Interviewer: The target is 3-oxoacyl-[acyl-carrier protein] reductase from Gracilibacillus boraciitolerans.

Target sequence: MTHRTLITGASGDIGKEIAMQFANQGHLLVLHYHHNRSAIDEIISKVPKEQILDIIQADLSVKEGLDQFLKLLPRQLDHFIFTSGFTYFGLFQDMTDQQMDNMLHLHLKAPPWKIVQHLIPDMLHQRIGKIVMITSIWG

Starting minibinder: PLYINIYIAEKNGSTTRKTTFAVDEETGTPVDQVTEEILEESPDEVIKKEFASEDENVDILIIIN

In silico complex, binder last:
Amino acid sequence: MTHRTLITGASGDIGKEIAMQFANQGHLLVLHYHHNRSAIDEIISKVPKEQILDIIQADLSVKEGLDQFLKLLPRQLDHFIFTSGFTYFGLFQDMTDQQMDNMLHLHLKAPPWKIVQHLIPDMLHQRIGKIVMITSIWG
Amino acid sequence: PLYINIYIAEKNGSTTRKTTFAVDEETGTPVDQVTEEILEESPDEVIKKEFASEDENVDILIIIN
Repeated sequence: MTHRTLITGASGDIGKEIAMQFANQGHLLVLHYHHNRSAIDEIISKVPKEQILDIIQADLSVKEGLDQFLKLLPRQLDHFIFTSGFTYFGLFQDMTDQQMDNMLHLHLKAPPWKIVQHLIPDMLHQRIGKIVMITSIWG
Repeated sequence: PLYINIYIAEKNGSTTRKTTFAVDEETGTPVDQVTEEILEESPDEVIKKEFASEDENVDILIIIN
């Protein structure tokens, strides 16, 4: 089964490493970036071009950028890796129930969750979906 | 049955919190939290073991960096 994988923030160090690993596993890739196209060009130079489904430039921190990004996404994605960064200040191990609720609320309104909501219907219909979100708590 | 599993882990941690919701297959919505458990698995182990499962589900891993 050939997987169709979205990687946001693919131009960052973590996103680039993940893109190369999934490409080596035979995944077809949708690569998102905001600023650094040259890092995307580096990935493309090392991956068979038939494995690159699309390259999408978007600013996911603003509504218009997110809306345009969602319109451009191909259907039937079954893997989503979010690496574009979202920071919550605090220590995770010291969180109260209220702080945990606040963190979940922020994630539910944040751009990666809007992308997840967009992808979920296809994943449920396909009966498979794998989503990884890499975020930060700074404290 | 179709499930949504949410895993929350620290990048360098050795444990992962797993919360499972059952999905209403007609509407595609979570109906109730079924289980919550602590796995003795790092995020890398979750990807290798739980994400490689052939079970029909949607898996979401949140890694706190």

Designer: Every structure and binding outcome here is predicted, and none is measured.

Interviewer: The first round is I8R+V23T+I62W. The binder's I8 has no steady contact, V23 rests on target L124, and I62 grazes target H107, M133 and T135. Is the variant predicted to bind more tightly than the template, our best design so far?

Designer: No, far less tightly, so the starting design remains the template. R8 reaches target M100 and W62 spreads over a patch including target L104, H107 and W113, but the binder shifts, and both T23 and L2 lose target L124. The bulkier side chains may pull it off that hydrophobic anchor.

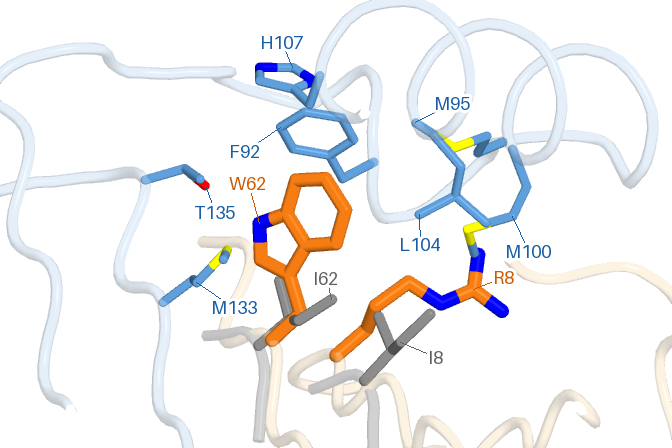
I62W and I8R near target M100, L104, H107 and M133, with old side chains gray, new ones orange and target residues blue. Throughout, dashed lines are the polar contacts of just the one model drawn; the discussion ignores those that don't recur across predictions.

Interviewer: In F51L+E56D, F51 lies against target K130 and V132, and E56 forms a salt bridge with target R127. Does stronger predicted binding result?

Designer: No, predicted binding weakens sharply, and the binder cannot be placed reliably. The shorter aspartate might reach the arginine poorly, but neither change is tested alone.

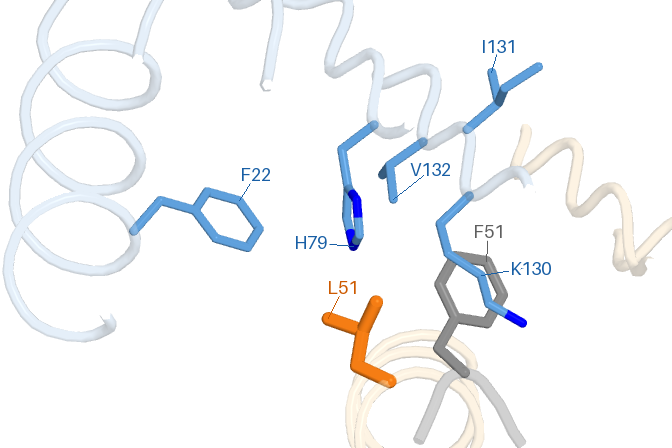
F51L, overlaid on the template's pose, near target K130 and V132.

Interviewer: What would you expect from E10D+F51A+I63D? E10 has no steady partner, F51 covers target K130 and V132, and I63 touches target V132 and I134 while pairing backbones with that strand.

Designer: Probably much weaker binding. No dependable pose emerges. Alanine removes most of a hydrophobic side chain and aspartate puts charge beside nonpolar residues, both plausibly costly.

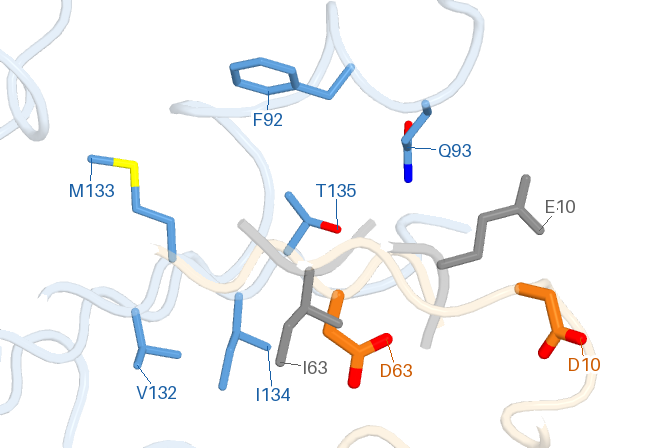
I63D and E10D with target F92, V132 and I134.

Interviewer: E10K+N57Q+V58A alters E10 again, along with N57, which hydrogen-bonds to target G129 and K130, and V58, which sits on target M123 and G129. Is affinity gained or lost?

Designer: A great deal is predicted to be lost. The binder's position becomes uncertain, so contacts cannot explain it, though alanine may be too small to fill the valine's place.

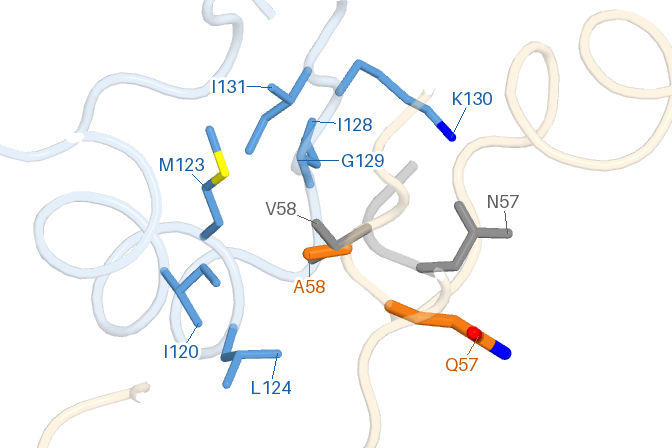
V58A and N57Q near target M123, G129 and K130.

Interviewer: Could R17D+N57I give a tighter hold? R17 only brushes target M100, while N57 has those hydrogen bonds to target G129 and K130.

Designer: No, the modelled hold is looser. D17 has no stable contact, and I57 skims the target without either bond. Isoleucine lacks a polar group, and its branching may also disturb the backbone pairing.

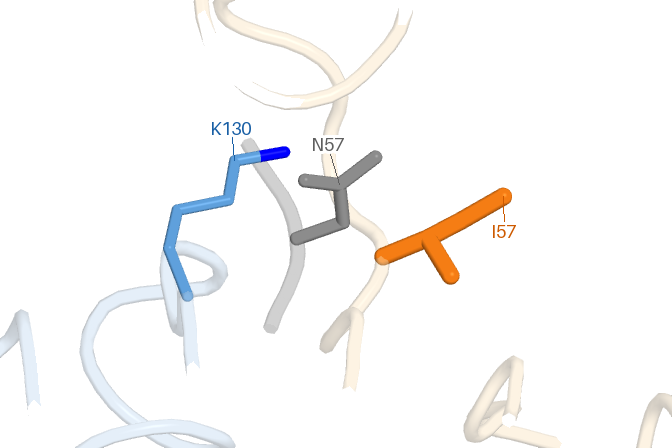
N57I beside target K130.

Interviewer: Take V58M+L61N. V58 touches target M123 and G129, while L61 touches target V132 and makes backbone bonds to target I131 and M133. Does this bind more tightly?

Designer: No, less tightly in the prediction. M58 adds target L124, but the binder moves and its L2 and V23 lose that residue. N61 keeps the backbone bonds without touching target V132. Methionine may crowd its neighbours, and asparagine probably suits the nonpolar surface poorly.

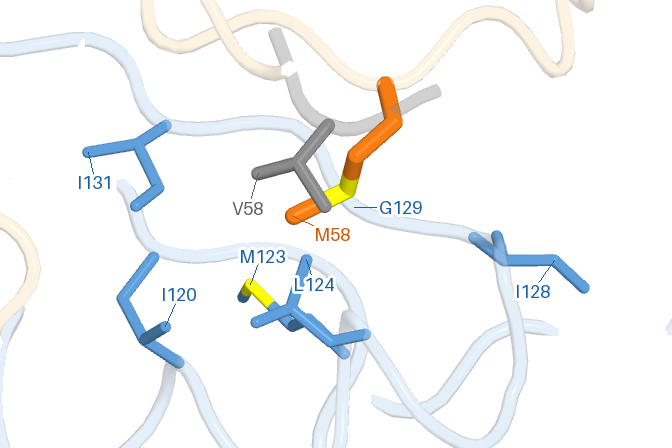
V58M near target M123, L124 and G129.

Interviewer: Does E10D+D59K bring stronger binding? E10 has no steady contact, but D59 forms a salt bridge with target K130 and backbone bonds with target G129 and I131.

Designer: No, computed binding weakens greatly, with no trustworthy pose. A likely reason is that an attractive charge pair becomes two lysines that repel.

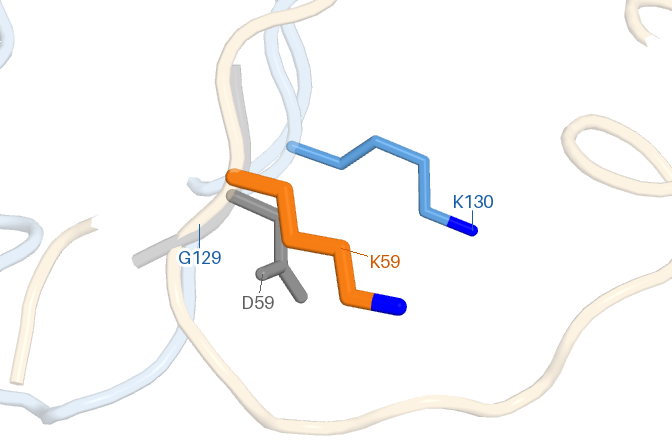
D59K beside target G129 and K130.

Interviewer: What should L61M+I62Y+N65H do? L61 rests on target V132, I62 lightly touches target H107, M133 and T135, and N65 bonds to the backbone of target T135.

Designer: Probably weaken binding. M61 and H65 preserve the old contacts and Y62 settles on target M133, while binder V23 loses target L124. That distant loss may matter, but the local contacts don't explain the result.

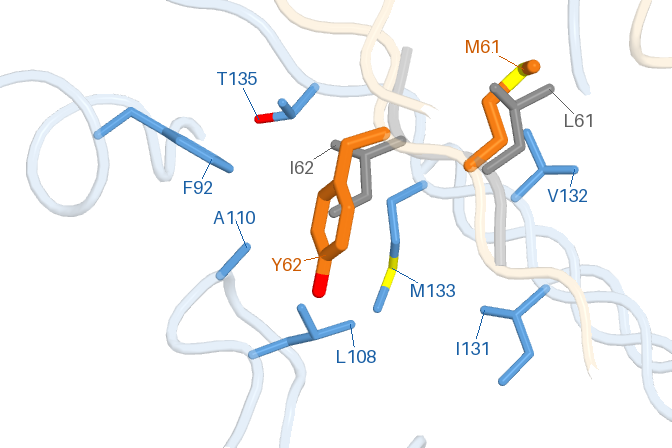
I62Y and L61M near target V132, M133 and T135.

Interviewer: In R17Q+V58N+D59N, R17 grazes target M100, V58 sits on target M123 and G129, and D59 pairs with target K130. Does affinity rise or fall?

Designer: Predicted affinity falls steeply. The pose shifts, with Q17 still grazing its partner and N58 making only glancing contact. N59 retains its backbone bonds but loses the salt bridge, suggesting that strand pairing needs help from the side chains.

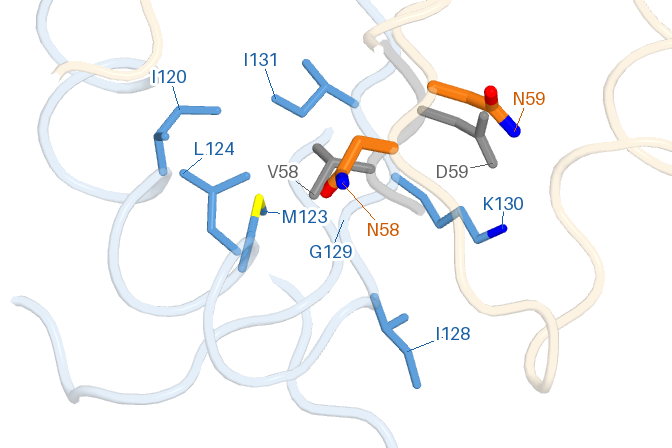
D59N and V58N near target M123, G129 and K130.

Interviewer: Could L2M+E25L+E56N tighten the hold? L2 lies against target L124 and R127, and both glutamates form salt bridges with that arginine.

Designer: No, a looser hold is predicted. M2 and L25 touch target L124 in a shifted pose, and N56 hardly reaches target R127. The added hydrophobic contact apparently cannot replace the charge pairing.

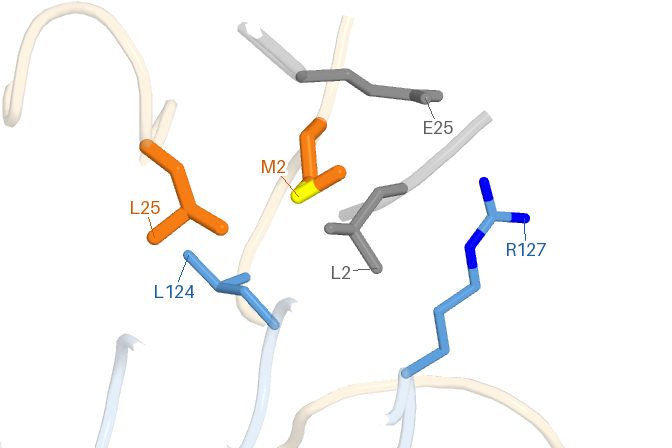
L2M and E25L beside target L124 and R127.

Interviewer: With I8L+E50K+E56L, I8 has no regular partner, E50 brushes target K130, and E56 pairs with target R127. Is binding tighter than the template's?

Designer: No, it is predicted to be far weaker, and no reliable arrangement appears. Removing two acids and adding a lysine probably clashes with this positively charged stretch of the target.

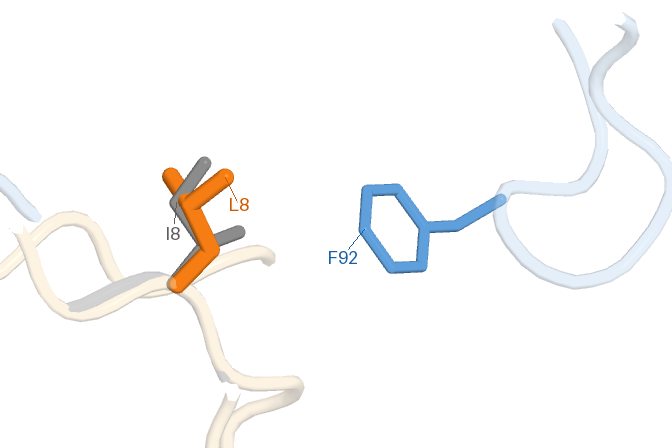
I8L, overlaid on the template's pose, near target F92.

Interviewer: Does F51W+N57S+L61E strengthen binding? F51 touches target K130 and V132, N57 bonds to target G129 and K130, and L61 also rests on target V132.

Designer: No, modelled binding weakens greatly. W51 keeps only target K130, S57 has no steady contact, and binder V23 loses target L124. E61 retains the leucine's contacts, placing a charge against target V132, which may be costly.

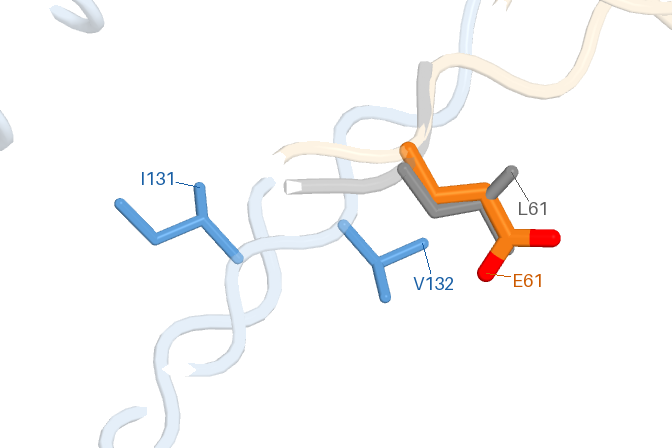
L61E beside target I131 and V132.

Interviewer: What do you expect of E25Y+I63V? E25 forms a salt bridge with target R127, and I63 spans target V132 and I134.

Designer: Probably weaker binding, so the template is still the starting design. Y25 leans on target R127 and hydrogen-bonds to it, V63 loses target V132, and binder V23 loses target L124. Both the missing charge and the reduced packing could contribute.

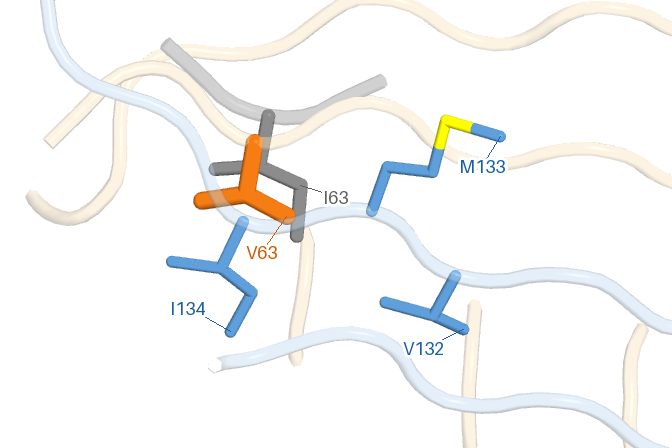
I63V near target V132, M133 and I134.

Interviewer: Does F51I+N57S gain or lose affinity? Again, F51 covers target K130 and V132, and N57 bonds to target G129 and K130.

Designer: It gains predicted affinity and becomes the template. I51 touches target V132, while S57 keeps both bonds and adds a backbone bond to target R127. Binder E50 and E54 gain bonds to target K130 and H3, respectively, though binder I64 loses target I137. Serine may let the strand pairing extend, but it did not do so alongside F51W+L61E, so context seems to matter.

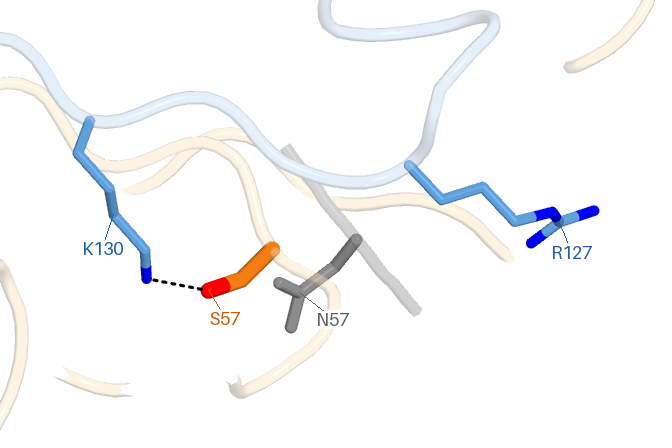
N57S beside target R127 and K130.

Interviewer: Could E50I+D55G tighten this template's hold? E50 has a backbone hydrogen bond with target K130, and D55 skims target I128 and K130.

Designer: No, the computed hold is far looser. I50 keeps the bond and gains target V132, while G55 makes only slight contact. The binder shifts, its I51 losing target V132 and its V23 losing target L124. The new isoleucine may compete with its neighbour, and glycine may slacken the loop.

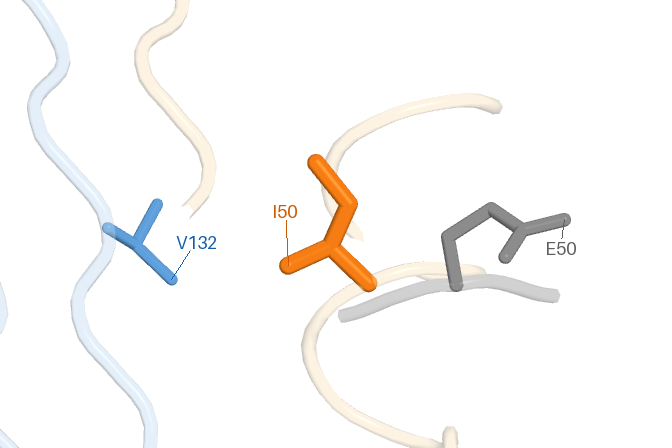
E50I beside target V132.

Interviewer: In L2F+I51Y+E54D, L2 touches target L124 and R127, I51 touches target V132, and E54 bonds to target H3. Does the variant bind more tightly?

Designer: No, much less tightly by prediction, so the template stands. F2 keeps its partners, but Y51 trades target V132 for F22, and D54 loses target H3. Binder S57 also loses its bonds to target R127 and K130. Tyrosine's size and hydroxyl may fit poorly beside the paired strands.

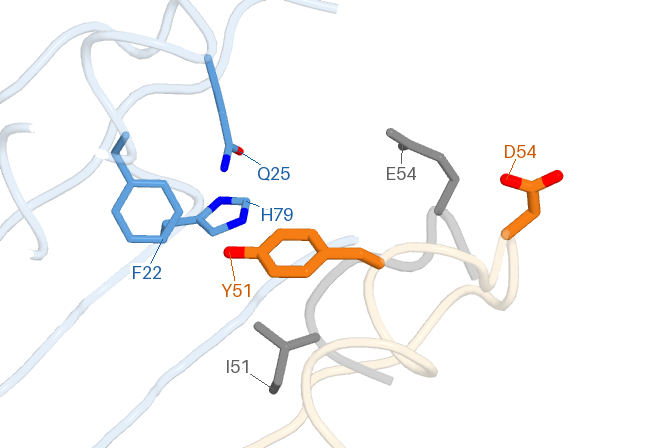
I51Y and E54D near target F22, Q25 and H79, with the template overlaid on the variant's pose.

Interviewer: Does P1G+G28L+I51F bring stronger binding? P1 has no steady contact, G28 grazes target L124, and I51 rests on target V132.

Designer: Yes, stronger binding is predicted, and this becomes the template. G1 brushes target R127, L28 meets target H125, and F51 covers target K130 and V132, with a backbone bond to the lysine. Binder I64 regains target I137, while binder E50 and E54 lose their bonds. Broader packing probably helps, though no single change can take the credit.

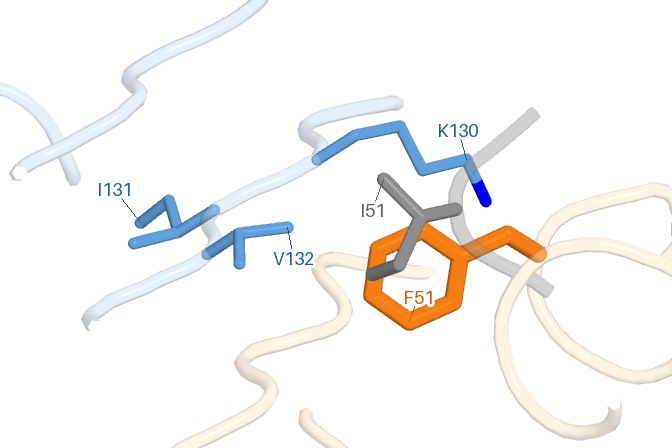
I51F near target K130, I131 and V132.

Interviewer: Which design is best overall?

Designer: That one, predicted to bind far better than the start. With F51 restored, its net changes are P1G+G28L+N57S.

Final sequence: GLYINIYIAEKNGSTTRKTTFAVDEETLTPVDQVTEEILEESPDEVIKKEFASEDESVDILIIIN

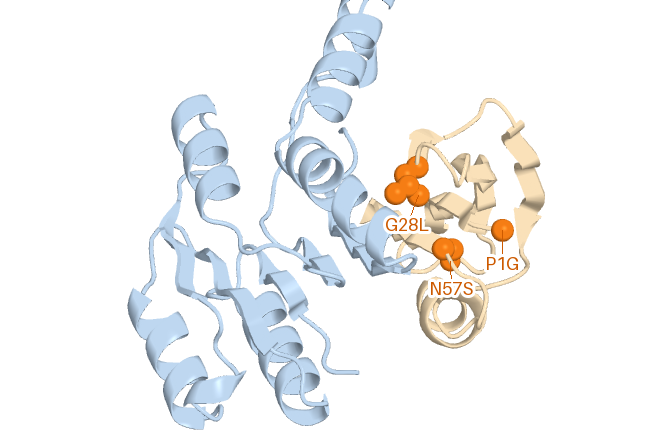
The final complex, with the target pale blue, the binder pale orange and side chains that differ from the start as orange spheres.

Interviewer: So what does this target want from a binder?

Designer: The predictions favor a binder strand, residues 57 to 65, pairing its backbone with target R127 through T135. Small, polar serine suits position 57, and hydrophobic side chains suit most of the rest: V58 on target M123 and L124, I60 on target I131, I62 on target W113 and M133, I63 on target I134, and I64 on target I137.

Around that strand, they favor phenylalanine or isoleucine at binder position 51 against target V132, L28 against target H125, and the binder's L2, I4 and V23 around target L124. Many weaker variants lose that V23 contact. They also favor acids facing the target's positive charges, with E25 and E56 at target R127 and D59 at target K130.

Because the changes come in groups, advice on single positions is an inference. Still, the predictions argue against removing those acids, putting polar or charged side chains at binder positions 58, 61 or 63, placing large aromatics at 62, or gaining new contacts at the price of shifting the pose.